Nanobody mutations against a Sphingomonas 2'-5' RNA ligase

The target was a 2'-5' RNA ligase from Sphingomonas, or possibly one domain of it, and the binder was a 123-residue nanobody. All structures and binding effects described here were computed, and none was measured.

Target sequence: MPDAPDTRLYLFAMLPEGVGDHLAVSNDIEPALPGLRLVSTARRHITLANLSAIDVPEDYRIQLAHWVMATVPPFAFRVVFDQLVASARNTLLKASQPLVGALEAQNHILDMLRHYGLDLPDKATPTPHVTLGYGHRDAGGVQPIDGISWLVDELVLVRSWHGRTWHEELGRWKLPMRQSAVA

Starting nanobody sequence: QVKLEESGGGSVQAGGSLRLSCAASGHTGFLIIMGWFRQVPGKEREGVARILIVVGKTWYADSVRDRFTISQDNAKNTVYLQMNSLKLEDTAIYYCTLLLGGDNIRGPPYEVWGQGTQVTVSS

In silico complex, binder last:
């Protein structure tokens, strides 16, 4: 019996094209990129939720994600990434302060999917980060950078295949804006 | 063409019981959620009970919790609402609802509503 393709199901926030273009020429970031297998600008993202690895059929998970995003989506949120973090495996953008809006959106998504019977583990909502590339760097560490900020106002449901770079878009939703309490 | 066949409504005295049923047919998509809403004339529809078909998880409005029970027979694509200890305020039109998965199960789901069945509770 042949093995089924190993696939993953995610909710991503894709980086805006302008932000991706800025990253490519940033004086803080560009010097760290040589030697990495770069994630292309069009594929850079923040993982909001990993909908994989539960004993519910994939199609049911896809349909419930559609329903949650259509009826009870999280609010749009701002992110700020001000650290470049290099390790032997990858180079990431991270935040020195908790990304409260992103964490609230992740908790909301987890709570709503659990309400509908997808008993996802807490690790399904990883700490927000952006992978810039993979591969070796001799020196690990955290390098402060000028903050890179944008409004996350759109999520995408994607299927990816293990060991491949191909993503299949399964849904896309604009996020509602939180009502401002500040004049 | 998707059909929801509803049955089991009618009149009963307070304290009595009724059992509603709803059978789905003619669908090509995946059944996600089935259940009932109810509407009292002049008021907004309110959710009563639902069941998430694949996982069997149920939800009930607070006003009917412990008196109503939703169950499923997946071989017949049918759900049942057992309504016990009926009260005057349970008088309403009860609509079967279905959340049906989109074409090829990857498109957006959509709601299908039954025509409604009258439940009347008298003193």
């Amino acid at each position: 019996m042949p093995d089924a393709p190993d696939t993953r199901l995610y909710l991503f926030a894709m980086l805006p094209e302008g932000v991706g273009d800025h990253l490519a020429v940033s004086n803080d970031i560009e010097p760290a990129l040589p030697g990495l297998r770069l994630v292309s600008t069009a594929r850079r993202h923040i993982t909001l939720a990993n909908l994989s690895a539960i004993d519910v059929p994939e199609d049911y998970r896809i349909q419930l994600a559609h329903w949650v995003m259509a009826t009870v989506p999280p609010f749009a949120f701002r992110v700020v990434f001000d650290q470049l973090v290099a390790s032997a495996r990858n180079t990431l953008l991270k935040a020195s302060q908790p990304l409260v809006g992103a964490l609230e959106a992740q908790n909301h998504i987890l709570d709503m999917l659990r309400h509908y019977g997808l008993d996802l583990p807490d690790k399904a909502t990883p700490t927000p980060h952006v992978t810039l590339g993979y591969g070796h760097r001799d020196a690990g560490g955290v390098q402060p950078i000028d903050g890179i900020s944008w409004l996350v106002d759109e999520l995408v449901l994607v299927r990816s295949w293990h060991g491949r770079t191909w993503h299949e878009e399964l849904g896309r939703w604009k996020l509602p804006m939180r009502q401002s309490a500040v004049a | 063409q998707v059909k929801l066949e509803e049955s089991g409504g009618g009149s009963v005295q307070a304290g009595g019981s009724l059992r509603l049923s709803c059978a789905a047919s003619g669908h090509t998509g995946f059944l996600i959620i089935m259940g009932w809403f109810r509407q009292v004339p002049g008021k907004e529809r309110e959710g009563v009970a639902r069941i998430l078909i694949v996982v069997g998880k149920t939800w009930y409005a607070d006003s009917v919790r412990d008196r109503f029970t939703i169950s499923q027979d997946n071989a017949k694509n049918t759900v049942y609402l057992q309504m016990n200890s009926l009260k005057l305020e349970d008088t309403a039109i009860y609509y079967c609802t279905l959340l049906l998965g989109g074409d090829n199960i990857r498109g957006p789901p959509y709601e299908v509503w039954g025509q409604g069945t009258q439940v009347t509770v008298s003193s």

Residues are numbered sequentially along each chain, not by an antibody scheme. The site on the target included a helical stretch from Asp59 to Trp67 and a second helical patch at His115 and Tyr116. Around these lay loop residues Val56, Pro57 and Gly117 to Asp119, and strand residues Arg159 and Glu168 to Leu170.

Each mutant was made from the best design so far. At first this was the starting nanobody, which could not be placed reliably on the target. All mutations were in the nanobody.

1. The first mutant had proline in place of Ile33 (CDR1), valine in place of Leu52 (CDR2) and isoleucine in place of Leu99 (CDR3), none of which had known contacts. Calculations indicated that the set disfavored complex formation. No reliable pose emerged, so the loss could not be traced to any one mutation.

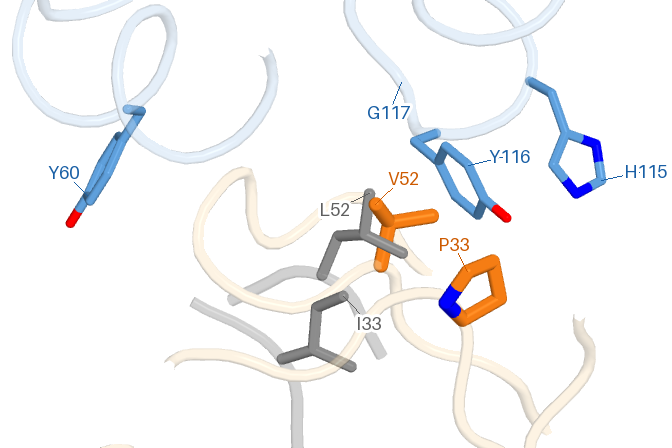
Valine at 52 and proline at 33 with target Tyr60, His115, Tyr116 and Gly117; old side chains are gray, new ones orange and target residues blue. Each close-up shows one of several predicted models, with close polar atoms joined by dashes; only those that persist from model to model count as bonds in the text.

2. Next came leucine in place of Ile32 (CDR1), arginine in place of Leu52 and leucine in place of Gly101 (CDR3), again with no contacts to go on. This mutant was predicted to underperform the starting design. Its placement stayed uncertain, leaving the effects of the added charge and bulk unresolved.

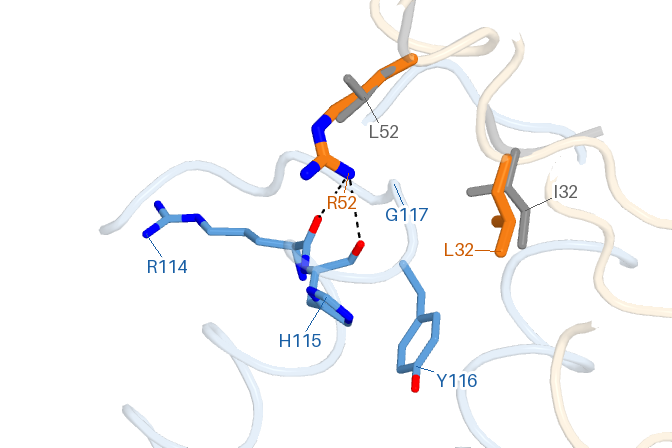
Arginine at 52 and leucine at 32 with target Arg114 to Gly117, the old binder laid onto the new pose.

3. Threonine in place of Gly102 put a branched, polar side chain at a CDR3 position with no established partner. It made the nanobody a poorer predicted binder. There was still no dependable pose to explain why.

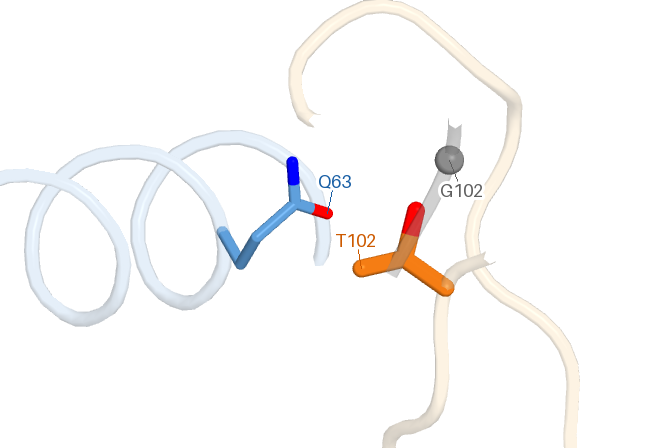
Threonine at 102 with target Gln63.

4. Alanine in place of Gly102 added only a methyl group at the same position. In the model, this mutant engaged the target less strongly than the starting design did, and its pose was also uncertain. Since both replacements lost ground, this version of the loop may have needed glycine's flexibility.

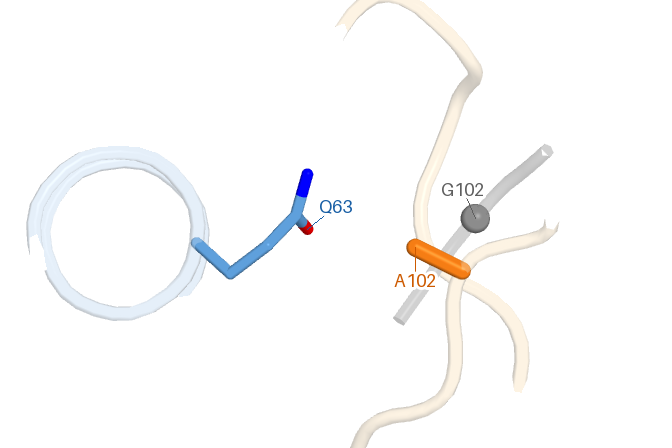
Alanine at 102 with target Gln63.

5. Leucine in place of Phe30 (CDR1) and phenylalanine in place of Leu99 removed one aromatic ring and added another, at positions with no assigned contacts. The pair lowered predicted affinity. Without a credible complex the cause was unclear, and the starting design was retained.

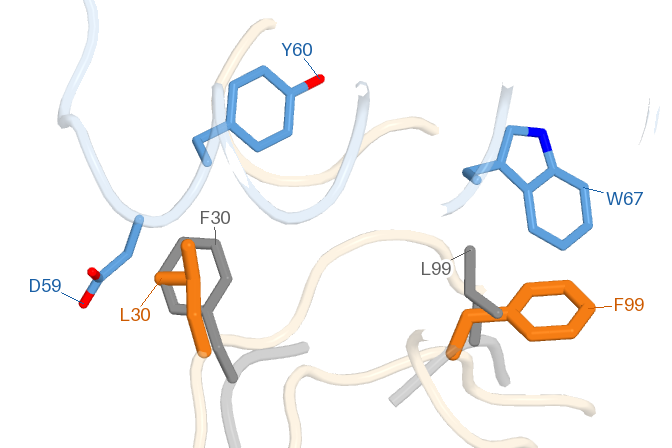
Leucine at 30 and phenylalanine at 99 with target Asp59, Tyr60 and Trp67.

6. Threonine in place of Val55 (CDR2) was combined with proline in place of Ile105 (CDR3); neither old residue had a defined contact. The mutant showed a gain in predicted affinity and became the best design so far. A confident pose appeared, in which Pro105 rested on target Asp59 and hydrogen-bonded through its backbone to target Gln63, while Thr55 only grazed target Val56. Proline restricts the backbone and may have set CDR3 in a suitable shape, although this mutant did not separate the two mutations.

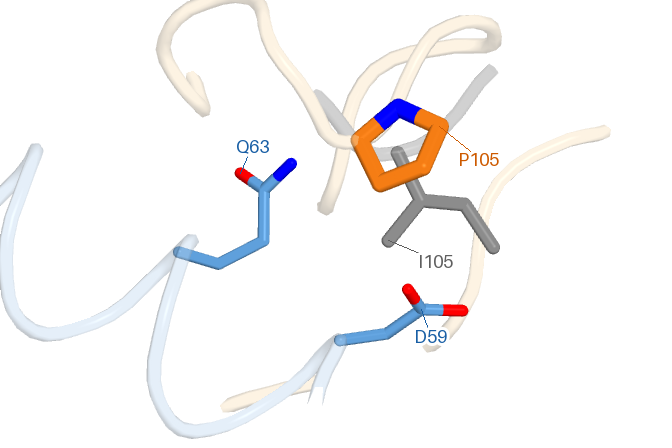
Proline at 105 with target Asp59 and Gln63.

7. Isoleucine in place of Pro109 changed a CDR3 residue that lay against target Gln63 and Trp67. Calculations indicated that this disfavored binding, and the pose became unreliable. Proline rings often sit well against aromatic side chains, so the mutation probably sacrificed both that fit and some loop rigidity.

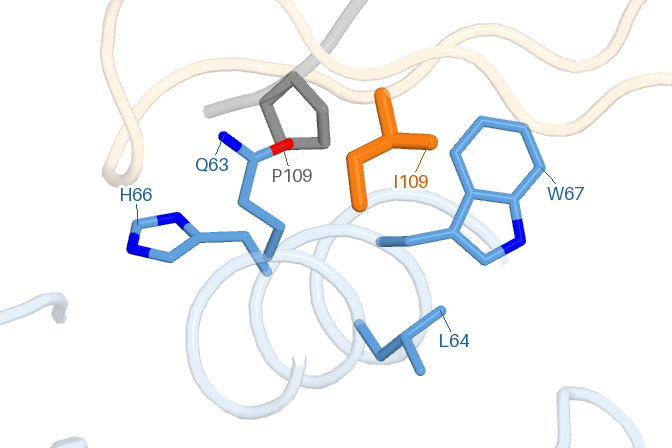
Isoleucine at 109 with target Gln63, Leu64, His66 and Trp67.

8. Phenylalanine in place of Leu99 was now tried alone, with the leucine packed against target Trp67. The mutant was expected to bind less well than the best design so far, and it could not be placed with confidence. The larger, flatter ring may not have fitted beside the tryptophan. The earlier losing mutants with isoleucine or phenylalanine here were consistent with a preference for leucine's shape.

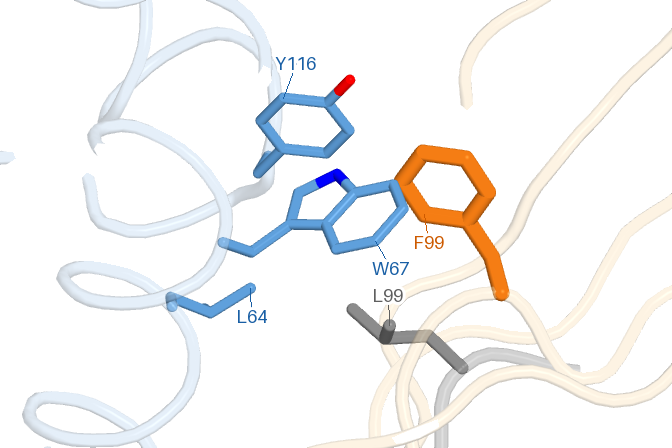
Phenylalanine at 99 with target Leu64, Trp67 and Tyr116, the mutant laid onto the earlier pose.

9. Tyrosine in place of Phe30 added a hydroxyl to a ring that contacted target Asp59, Tyr60 and Gln63. This made the nanobody a better predicted binder, and the mutation was kept. Tyr30 stayed on Asp59 and Tyr60 but no longer packed on Gln63, and nanobody Arg106 gained a contact with target Ile62. A more polar side chain plausibly suited the acidic neighbor, though no new hydrogen bond confirmed this.

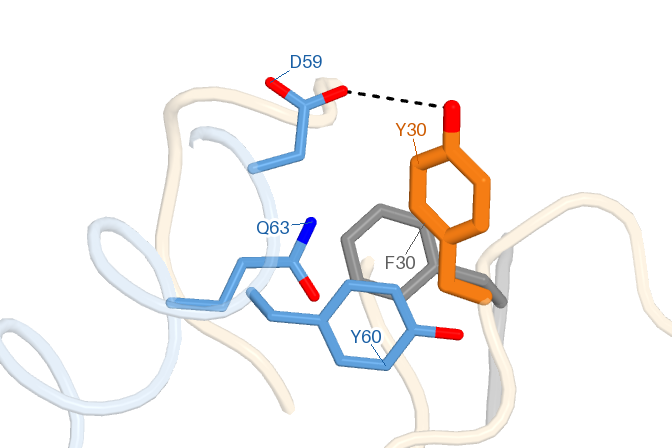
Tyrosine at 30 with target Asp59, Tyr60 and Gln63.

10. Isoleucine in place of Pro105 restored the original residue where proline had contacted target Asp59 and made a backbone hydrogen bond to target Gln63. The modelled mutant engaged the target far less strongly than the best design so far did. The defined pose was lost even with Thr55 present. This isolated the value of Pro105 and supported the idea that it shaped the loop.

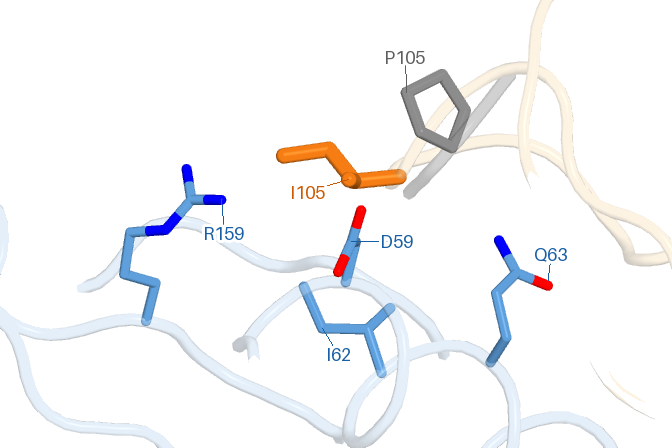
Isoleucine at 105 with target Asp59, Ile62, Gln63 and Arg159.

11. This mutant had isoleucine in place of Leu31 (CDR1), phenylalanine in place of Thr55 and valine in place of Glu111 (CDR3). The Leu31 backbone had hydrogen-bonded to target Tyr60, Thr55 had brushed target Val56 and Gly117, and Glu111 had leaned on target Trp67. Together the mutations sharply lowered predicted affinity, and no trustworthy pose remained. Crowding at 55 or poorer reach toward Trp67 could have contributed, but the effects were inseparable.

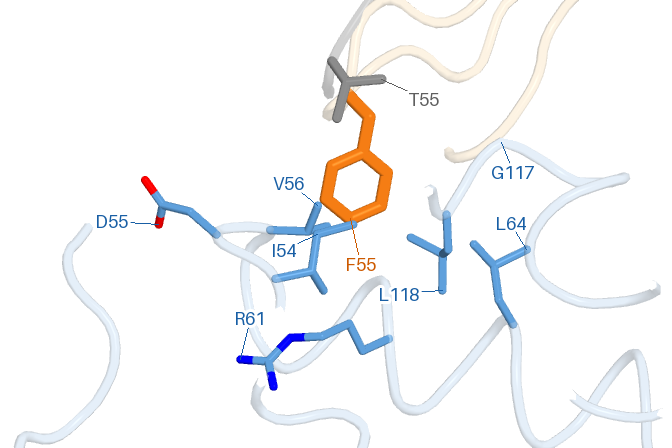
Phenylalanine at 55 with target residues including Val56, Leu64, Gly117 and Leu118, the mutant laid onto the earlier pose.

12. Tyrosine in place of Leu31 altered the residue whose backbone bonded to target Tyr60. The mutant showed essentially no change in predicted affinity and was not carried forward. The backbone bond persisted, and nanobody Tyr30 picked up a hydrogen bond to target Gln63. Position 31 seemed to work through its main chain, which would explain why a larger side chain mattered little.

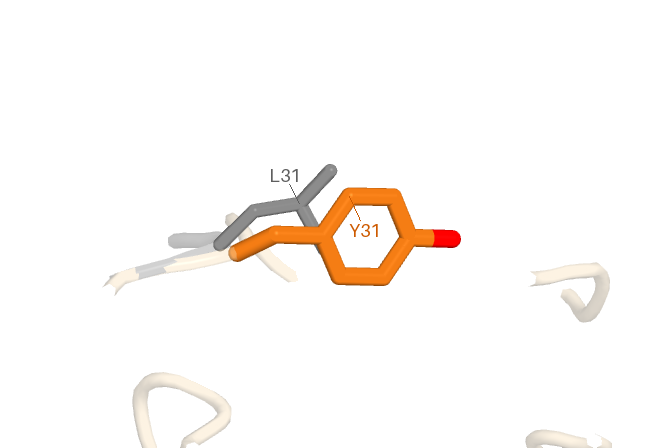
Tyrosine at 31, with no target residue close enough to be drawn.

13. Histidine in place of Ile33 was paired with tyrosine in place of Leu52. Ile33 had nestled against target Leu64 and Tyr116, and Leu52 against target Gly117. Calculations indicated that the pair strongly disfavored complex formation, and the placement became uncertain. Polar rings probably fitted badly where aliphatic side chains had packed, though either mutation might have caused most of the loss.

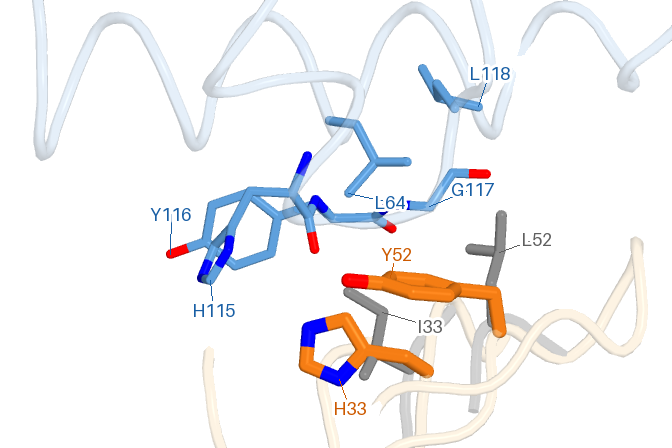
Tyrosine at 52 and histidine at 33 with target Leu64 and His115 to Leu118, the mutant laid onto the earlier pose.

14. Phenylalanine in place of Tyr30, glycine in place of Ile33 and arginine in place of Gly107 (CDR3) came together. On the target, Tyr30 had contacted Asp59 and Tyr60, Ile33 had contacted Leu64 and Tyr116, and Gly107 had skimmed Gln63 and His66. The mutant was predicted to underperform the best design so far, and it had no reliable pose. It undid the helpful tyrosine mutation and removed a hydrophobic side chain, either of which could have hurt.

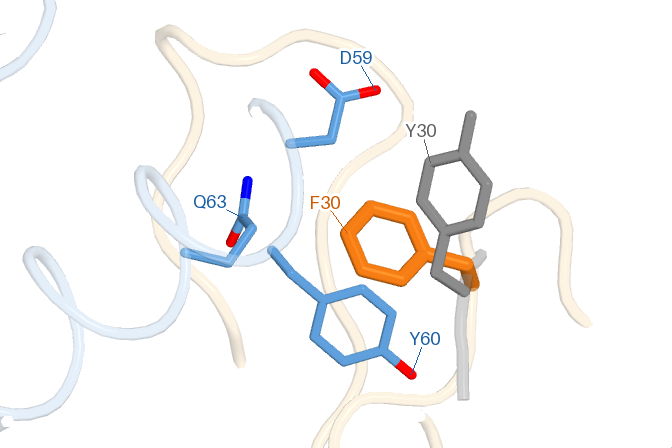
Phenylalanine at 30 with target Asp59, Tyr60 and Gln63.

15. Arginine in place of Gly107 was then tested alone, at the position that only lightly touched target Gln63 and His66. It made the nanobody a far better predicted binder and was kept, pointing to positions 30 and 33 as the trouble in the preceding mutant. The Arg107 backbone hydrogen-bonded to Gln63. Nanobody Pro105 left target Asp59 and Gln63 to pack on target Ile62 and Leu170, and its backbone now bonded to His66. The bond from nanobody Leu31 to target Tyr60 disappeared. Arg107 formed no salt bridge, so the gain probably came from a resettling of CDR3.

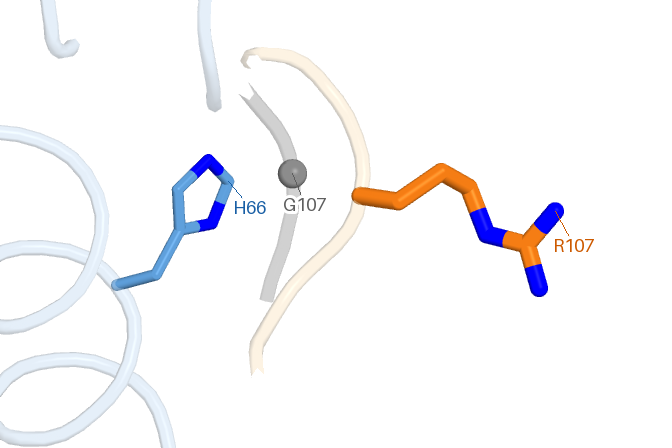
Arginine at 107 with target His66.

16. This mutant carried arginine in place of Tyr30, threonine in place of Gly102 and glycine in place of Pro108 (CDR3). Tyr30 had packed on target Asp59 and Tyr60 and hydrogen-bonded to the Asp59 backbone. Gly102 had scarcely reached target Gln63, and Pro108 had rested on target His66. The modelled mutant engaged the target more strongly than the best design so far did, and all three mutations were kept.

Arg30 preserved the packing and formed a salt bridge with Asp59. Thr102 hydrogen-bonded to Gln63 through both backbone and side chain, while Gly108 only brushed Gln63 and His66. The polar contacts were a likely source of the gain, but no mutation could be credited alone. Thr102 had been unfavorable in the starting design, so its effect may have depended on the surrounding loop.

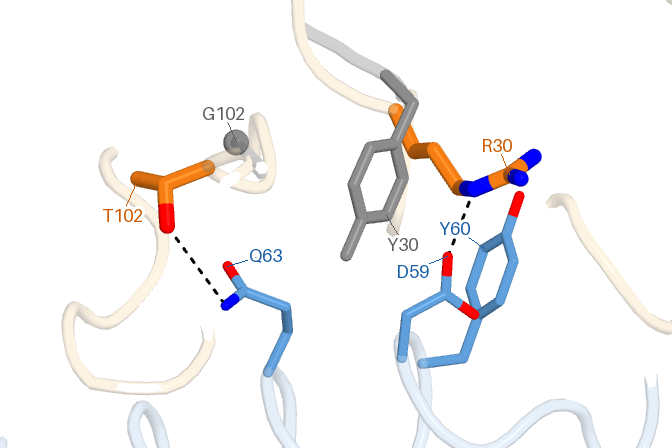
Arginine at 30 and threonine at 102 with target Asp59, Tyr60 and Gln63.

17. Methionine in place of Leu52 changed the side chain lying against target Gly117. Predicted affinity stayed about the same, and leucine was retained. Met52 packed on target Tyr116, nanobody Arg50 lost its packing on that residue, and the backbones of nanobody Ile32 and Ile53 gained hydrogen bonds to target Tyr60. The flexible, nonpolar replacement appeared to trade contacts for no net benefit.

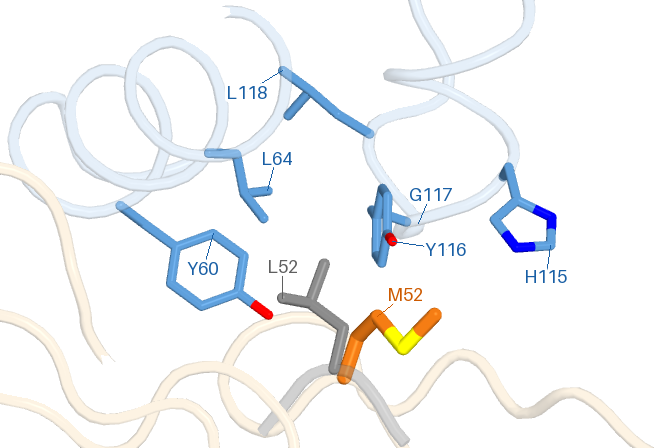
Methionine at 52 with target Tyr60, Leu64 and His115 to Leu118.

The best design overall was mutant 16, which had a confident interface and was predicted to bind far better than the start. It differed from the start by Arg30, Thr55, Thr102, Pro105, Arg107 and Gly108.

Final nanobody sequence: QVKLEESGGGSVQAGGSLRLSCAASGHTGRLIIMGWFRQVPGKEREGVARILIVTGKTWYADSVRDRFTISQDNAKNTVYLQMNSLKLEDTAIYYCTLLLGTDNPRRGPYEVWGQGTQVTVSS

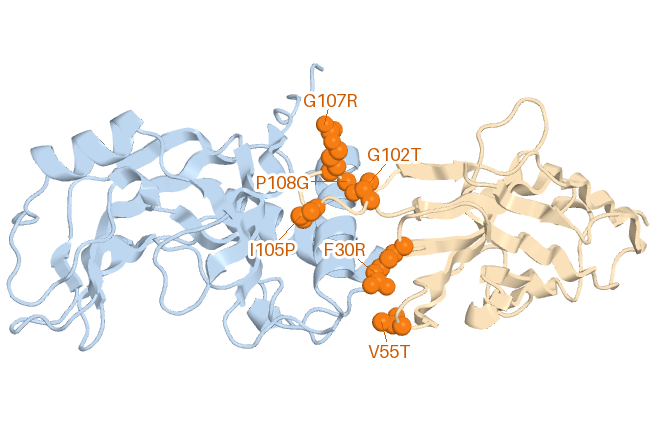
The whole final complex, with the target pale blue, the binder pale orange and side chains that differ from the start as orange spheres.

For this target, the predictions favored a CDR3 shaped to follow the helix bearing Gln63, His66 and Trp67. Nanobody Pro105 and Arg107 had the strongest individual support, the first packing on target Ile62 and Leu170 and the second bonding through its backbone to target Gln63. A small hydroxyl side chain at 102 also reached Gln63. Target Trp67 was best met by leucine at 99 and proline at 109, with nanobody Glu111 alongside.

The modelled center called for aliphatic side chains: nanobody Ile32 against target Tyr60, Gln63 and Leu64, Ile33 against target Tyr116, and leucine or methionine at 52 near target Tyr116 and Gly117. Around it, positive residues met the target's acids, with nanobody Arg30 on Asp59, Lys57 on Asp119 and Arg106 on Glu168. Nanobody Arg50 and Trp59 met target His115, and Val54 met target Pro57 and Tyr60. Of these central and surrounding positions, 50, 54, 57, 59 and 106 were never varied, and Arg30 was never tested alone.

The predictions argued against isoleucine at 105 or 109 and phenylalanine at 99. Less firmly, because the mutations came in groups, they discouraged replacing Ile33, putting valine, arginine or tyrosine at 52, or placing a bulky ring at 55.